# Designing a nanobody against ClpS

Target, the ATP-dependent Clp protease adapter ClpS from Mycoplana: MSNKDTAVSPKAAAKLQRPRLYKVILINDDYTPREFVILVLRAVFRMSEDAGYRVMMTAHKMGTCVVVVCARDIAETKATEAVDLAKEAGFPLLFTTEPEG

Starting nanobody, numbered sequentially along the chain: DVQLVESGGGLVQPGGSLRLSCAASGDISLIYEMGWYRQAPGKQRELVATINLDGNTTYADSVKGRFTISRDNAKNTVYLQMNSLRPEDTAVYYCNAKGLTTRRGVVDYWGQGTLVTVSS

A model of the two together, with the target as the first chain:
Amino acid sequence: MSNKDTAVSPKAAAKLQRPRLYKVILINDDYTPREFVILVLRAVFRMSEDAGYRVMMTAHKMGTCVVVVCARDIAETKATEAVDLAKEAGFPLLFTTEPEG
Amino acid sequence: DVQLVESGGGLVQPGGSLRLSCAASGDISLIYEMGWYRQAPGKQRELVATINLDGNTTYADSVKGRFTISRDNAKNTVYLQMNSLRPEDTAVYYCNAKGLTTRRGVVDYWGQGTLVTVSS
């Protein structure tokens, strides 16, 4: 039953915008050791070892795997952290970001 | 932090053998590579052998065919089997571990070293 009978100050109309979510995507390569990929997934994306294994194996089999979907700033930060850690360790492991949808 | 403790060094005759051990303890969950380096007096520290989490190994050319690195995951221990030892293998041998951190990137951890002397 809606409110109907009393003068009410209107709330300002909310500008409702949902932030666009972004995927972080692991790209398979032939040079990065499999267990190192899992360590990066655990260190940067806080995955369990089992979840990291499944993501690594999906990327190995399919060429890529979505790691996480989150806000743009977080996705870009974590992808950059992961790429930078791998580069410092001497591996070409790549994570990219793209909009979901 | 990671702590590395070497053992197994000593005096050995040319042609002899030694087995070095390195036990790792502490926050070892993000270690992705372990290995052995050596430093002879007046020389730069040089790589001897590495082993990664997948079990893949690398060796310096000077030790290939004579030295074998291996790992016991249950004990978090890495070994260096040194066969056919030569006087030029005389050095302090250091265990190394490489780990991931998000604050400092890749970090190297080092043991205190164990002396190997190959002499008549």

Every structure and binding outcome here is computed, and nothing has been measured.

## Candidate 1

Q: Binder N52 (CDR2) grazes target P33, and T102 (CDR3) grazes target A43. Does N52K+T102D bind more tightly or more loosely than the starting design?

A: More loosely, by prediction, so the start remains the running best. No reliable pose emerges. The new charges may be poorly accommodated, but neither swap can be singled out.

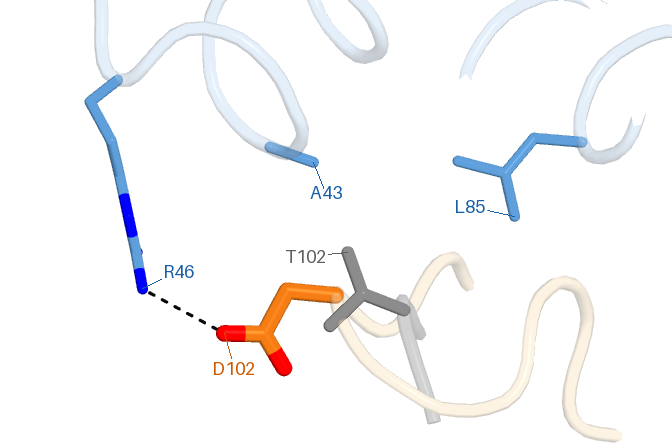
T102D near target A43, R46 and L85, with the old side chain gray, the new one orange and the target blue. Dashes in these pictures mark polar contacts in a single prediction; the text follows the consensus of the predictions, so the two can differ.

## Candidate 2

Q: Binder N52 only brushes target P33. How does N52R alone affect binding?

A: The predicted effect is positive, and the swap is kept. R52 lightly touches target P33 and now F91. Its long side chain may help by reaching the aromatic ring.

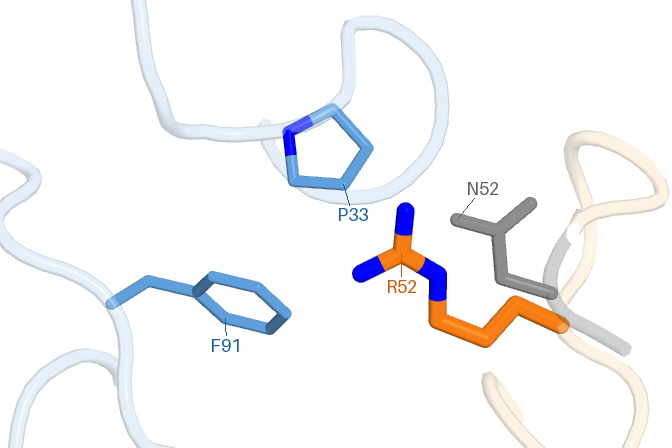
N52R with target P33 and F91.

## Candidate 3

Q: In CDR3, G99 has no steady target contact and T101 skims target L85. Would one expect G99S+T101S to bind less well than the running best?

A: No, better binding is expected, and both swaps carry forward. Their own contacts are unchanged, but neighboring T102 now packs against target V44. The pair may subtly reshape the loop.

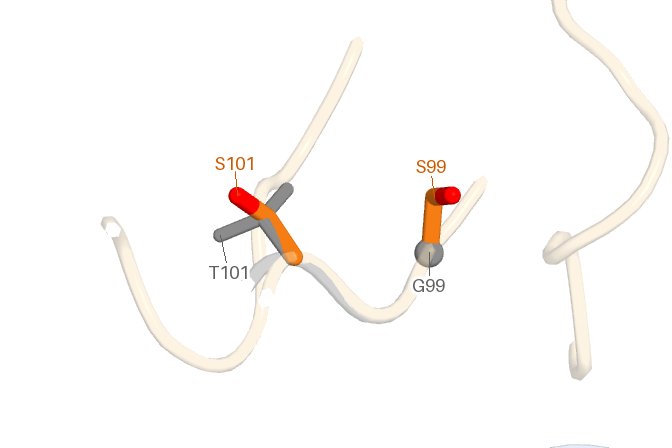
G99S+T101S, with no target residue close enough to draw.

## Candidate 4

Q: In CDR3, G105 grazes target L85 and E88, while V106 rests on target E88 and A89 and hydrogen-bonds to E88 through its backbone. After G105N+V106Y, how well does the nanobody bind?

A: Far less well, the prediction says, and the pair is dropped. The binder cannot be placed with confidence. Either larger side chain could crowd this helix.

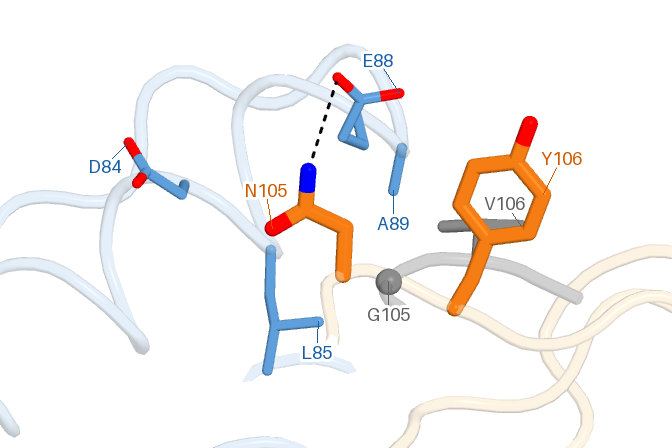
G105N+V106Y with target D84, L85, E88 and A89.

## Candidate 5

Q: Binder S101 just touches target L85. Does S101L strengthen, weaken or preserve binding?

A: It greatly weakens predicted binding and is discarded. L101 has no steady target contact, while binder R103 gains a backbone hydrogen bond to target E81. The bulkier residue may shift the loop unfavorably.

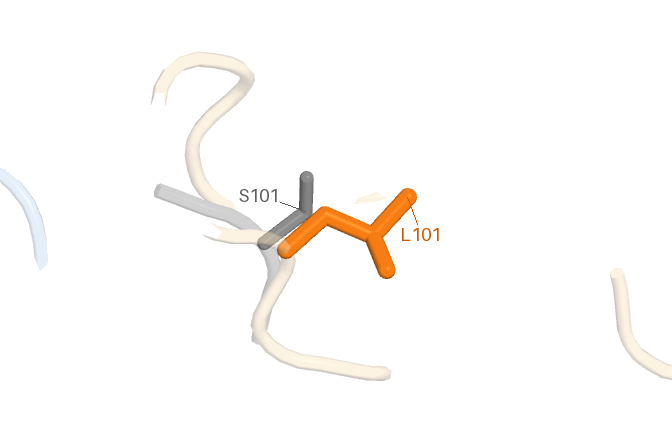
S101L, with no target residue close enough to draw.

## Candidate 6

Q: D54, in CDR2, packs against target P33 and lies near the like charge of target E35. Does D54Y bind more tightly or more loosely than the running best?

A: Much more loosely in the model, so D54 stays. Y54 leans on target E35 and loses P33. Any relief from charge repulsion seems outweighed by the ring's poorer fit.

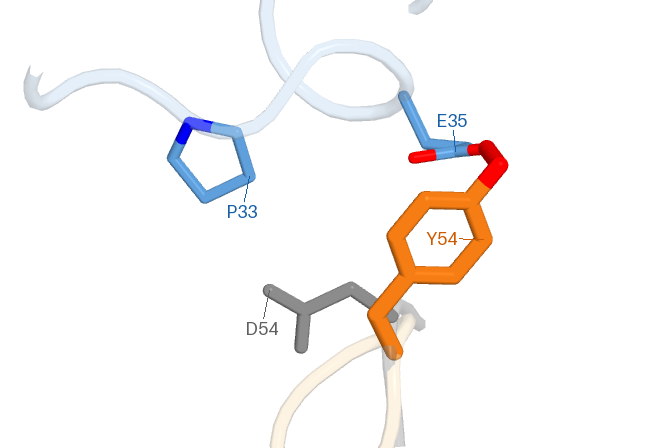
D54Y with target P33 and E35.

## Candidate 7

Q: L100, in CDR3, nestles against target F36, L39 and V40. What is the impact of L100Y?

A: Strongly negative, as computed, and L100 is retained. No dependable pose is found. Tyrosine is probably too long, and its hydroxyl too polar, for this hydrophobic patch.

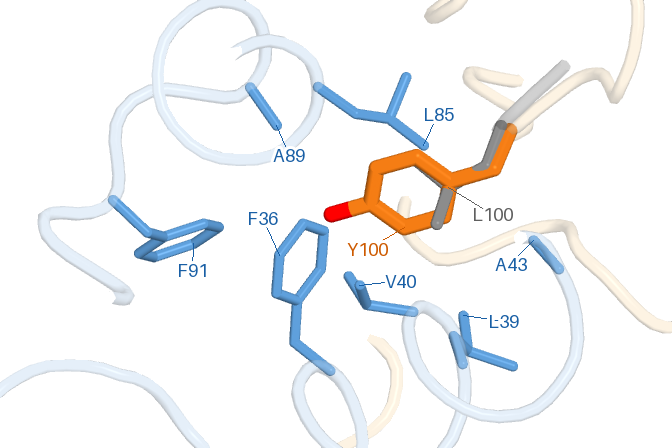
L100Y laid onto the earlier design's pose, with target F36, L39, V40, A43, L85, A89 and F91.

## Candidate 8

Q: Y32, in CDR1, lies against target F36 and A89, and L100 against target F36, L39 and V40. Would one anticipate weaker binding from Y32D+L100A?

A: Yes, far weaker binding is predicted, and neither swap is kept. The pose becomes uncertain. Both swaps remove nonpolar surface around target F36, a plausible cause, though their shares are unknown.

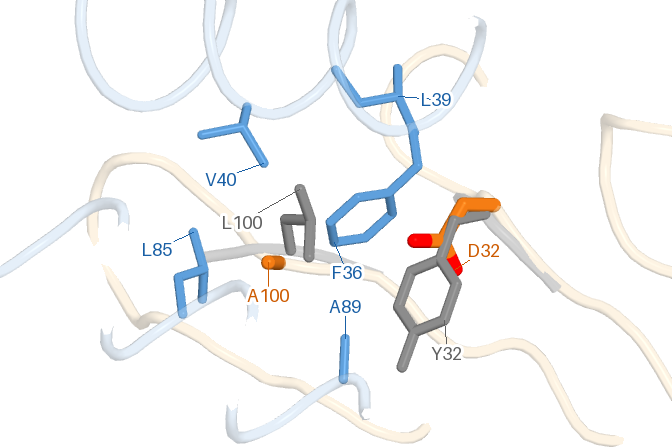
Y32D+L100A laid onto the earlier design's pose, with target F36, L39, V40, L85 and A89.

## Candidate 9

Q: Binder D54 sits on target P33, close to the negative E35. How well does the nanobody bind after D54F?

A: Much less well than before, by prediction, so the running best stands. F54 loses target P33 and only grazes E35. Since tyrosine fares similarly, the bulky ring is a likelier problem than the hydroxyl.

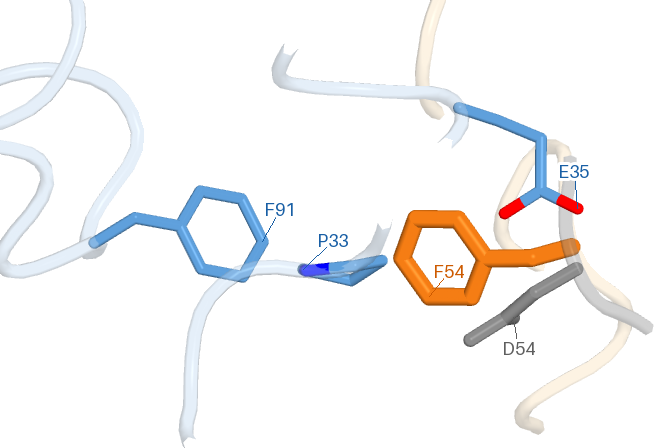
D54F with target P33, E35 and F91.

## Candidate 10

Q: L53, in CDR2, packs against target E35 and L39. Does L53V strengthen, weaken or preserve binding?

A: It greatly strengthens modelled binding and joins the running best. V53 touches the same target residues, so the contacts do not explain the gain. A shorter side chain may let CDR2 sit more comfortably on the helix.

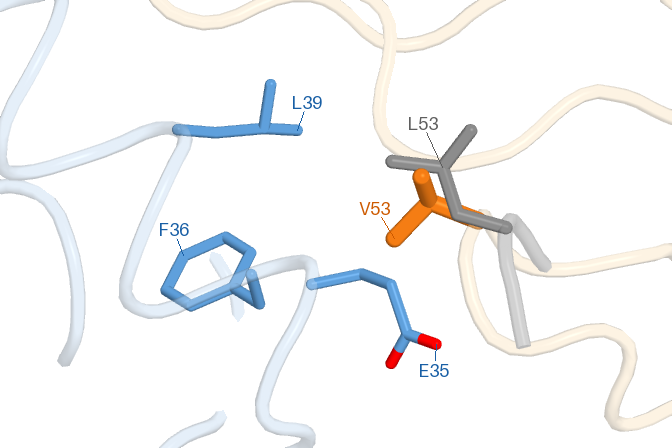
L53V with target E35, F36 and L39.

## Candidate 11

Q: Binder Y32 contacts target F36 and A89, and R52 now packs against target F91. Is binding tighter or looser with Y32L+R52W?

A: Far looser, according to the prediction, and both swaps are rejected. No trustworthy pose results. Losing the ring at 32 or adding a large one at 52 could each disturb the fit.

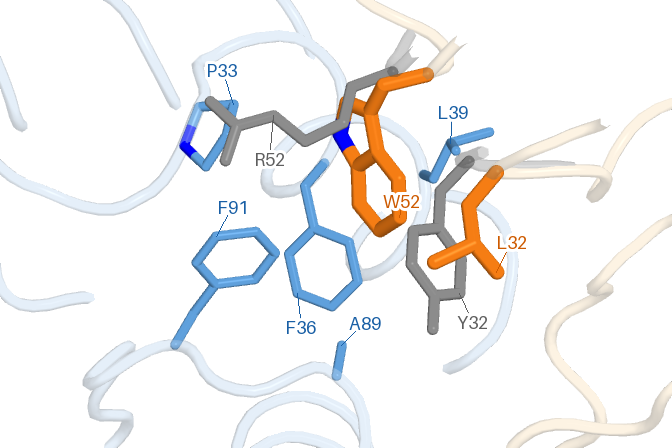
Y32L+R52W with target P33, F36, L39, A89 and F91.

## Candidate 12

Q: Binder T102 rests on target A43 and V44. What effect does T102A have on binding?

A: A positive one is predicted, and the swap carries forward. A102 keeps target V44 but not A43, and binder L30, in CDR1, gains target L39. A small nonpolar side chain may allow a snugger approach.

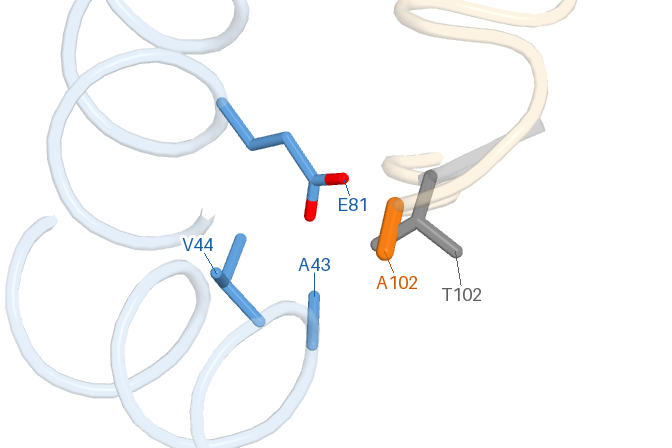
T102A with target A43, V44 and E81.

## Candidate 13

Q: Binder V106 packs on target E88 and A89, with a backbone hydrogen bond to E88. Would one expect V106T to bind less well than the running best?

A: Yes, weaker binding is expected, so V106 stays. T106 keeps those contacts and adds a hydrogen bond to target E88. Binder V53 gains target F36 and L100 gains A43, but A102 loses V44. The new bond may not repay the cost of partly burying a hydroxyl.

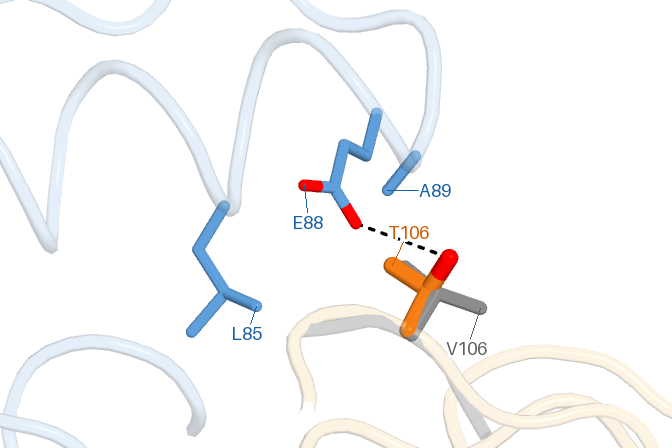
V106T with target L85, E88 and A89.

## Candidate 14

Q: Binder L100 now contacts target F36, L39, V40 and L85, while G105 brushes target L85 and E88. How does the nanobody fare after L100I+G105W?

A: Predicted binding is far weaker, and the pair is dropped. I100 loses target V40, and W105 makes only glancing contact. Binder S29 gains a hydrogen bond to target R42, but V53 loses L39 and A102 loses V44. Together the swaps seem to loosen the hydrophobic packing.

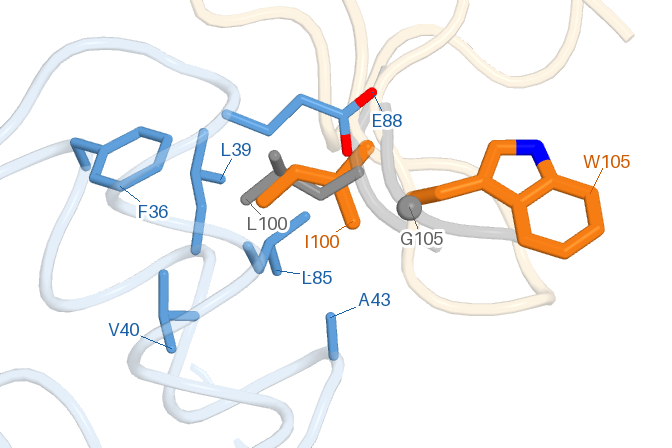
L100I+G105W with target F36, L39, V40, A43, L85 and E88.

## Candidate 15

Q: Binder D54 packs on target P33, and S101 skims target L85. Does D54N+S101H strengthen, weaken or preserve binding?

A: It weakens binding, by this computed estimate, and is not kept. N54 and H101 make the same contacts as before, leaving the loss unexplained and either swap possibly responsible.

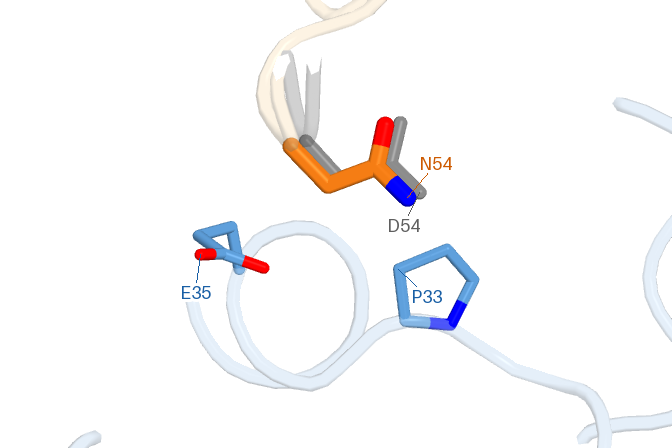
D54N with target P33 and E35.

## Candidate 16

Q: Binder R52 lies against target F91, and L100 against target F36, L39, V40 and L85. Does R52L+L100I bind more tightly or more loosely than the running best?

A: More loosely in the model, so nothing changes. L52 retains target F91 and I100 adds A43, but binder V53 loses target L39. Isoleucine's different branching might disturb that packing, though losing arginine could also matter.

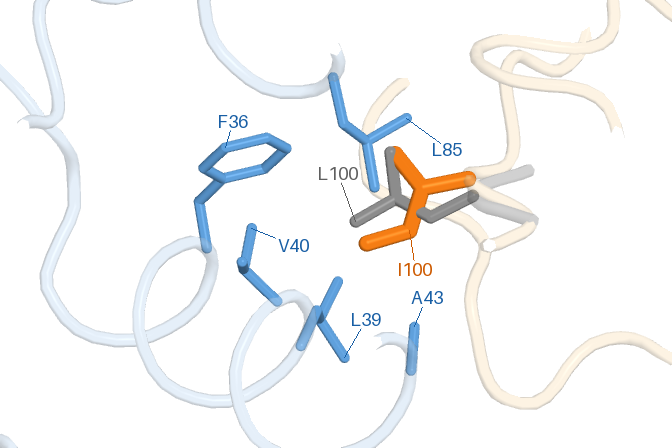
L100I with target F36, L39, V40, A43 and L85.

## Candidate 17

Q: Binder V106 touches target E88 and A89 and bonds to E88 through its backbone. What is the impact of V106H?

A: Strongly negative, by prediction, and the swap is discarded. H106 packs on target L85 and E88, hydrogen-bonding to E88 and the backbone of L85, but gives up A89 and the original backbone bond. Binder S29 gains a hydrogen bond to target R42 and L100 gains A43, while A102 loses V44. As with threonine, new polar bonds seem a poor trade for valine's nonpolar fit.

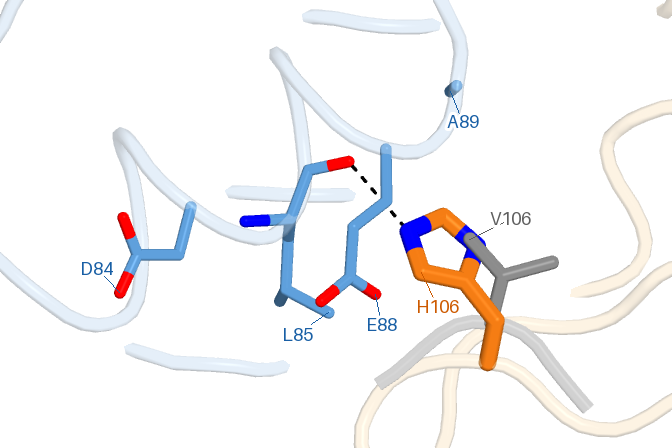
V106H with target D84, L85, E88 and A89.

## The best design

Candidate 12 is the overall best, carrying N52R+L53V+G99S+T101S+T102A. It has a confidently modelled interface and is predicted to bind far better than the start.

Final sequence: DVQLVESGGGLVQPGGSLRLSCAASGDISLIYEMGWYRQAPGKQRELVATIRVDGNTTYADSVKGRFTISRDNAKNTVYLQMNSLRPEDTAVYYCNAKSLSARRGVVDYWGQGTLVTVSS

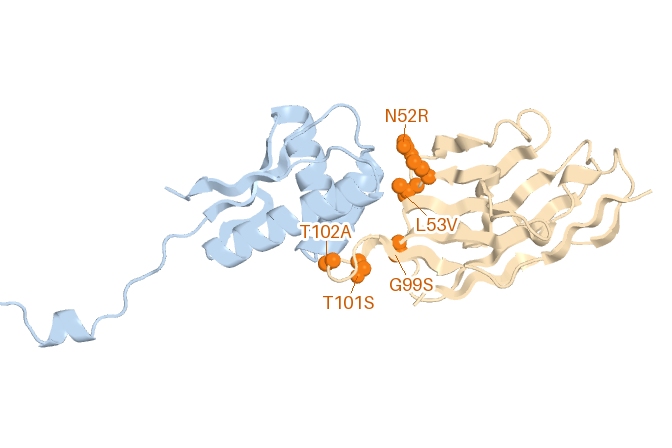
The whole final complex, with the target pale blue, the binder pale orange and side chains that differ from the start as orange spheres.

## What this target wants

The predictions favor close-fitting hydrophobic contact with two target helices. Binder L100 covers target F36, L39, V40 and L85, and Y32 covers F36 and A89, although Y32 is only ever changed alongside another residue. Around them, compact nonpolar side chains do best: V53 on target E35 and L39, A102 on V44, and V106 on E88 and A89. Binder L30 adds packing on target L39 and A43.

At the edges, the models favor arginine at binder 52 against target F91, aspartate at 54 against target P33, and the serine pair at 99 and 101. Backbone hydrogen bonds link binder S29 to target R42 and V106 to target E88.

The predictions disfavor aromatic rings at binder 54, tyrosine at 100, leucine at 101 and polar replacements at 106. Replacing G105 also fares badly, though only paired swaps test it. Throughout, extra bulk or an extra hydrogen bond is no guarantee of better predicted binding.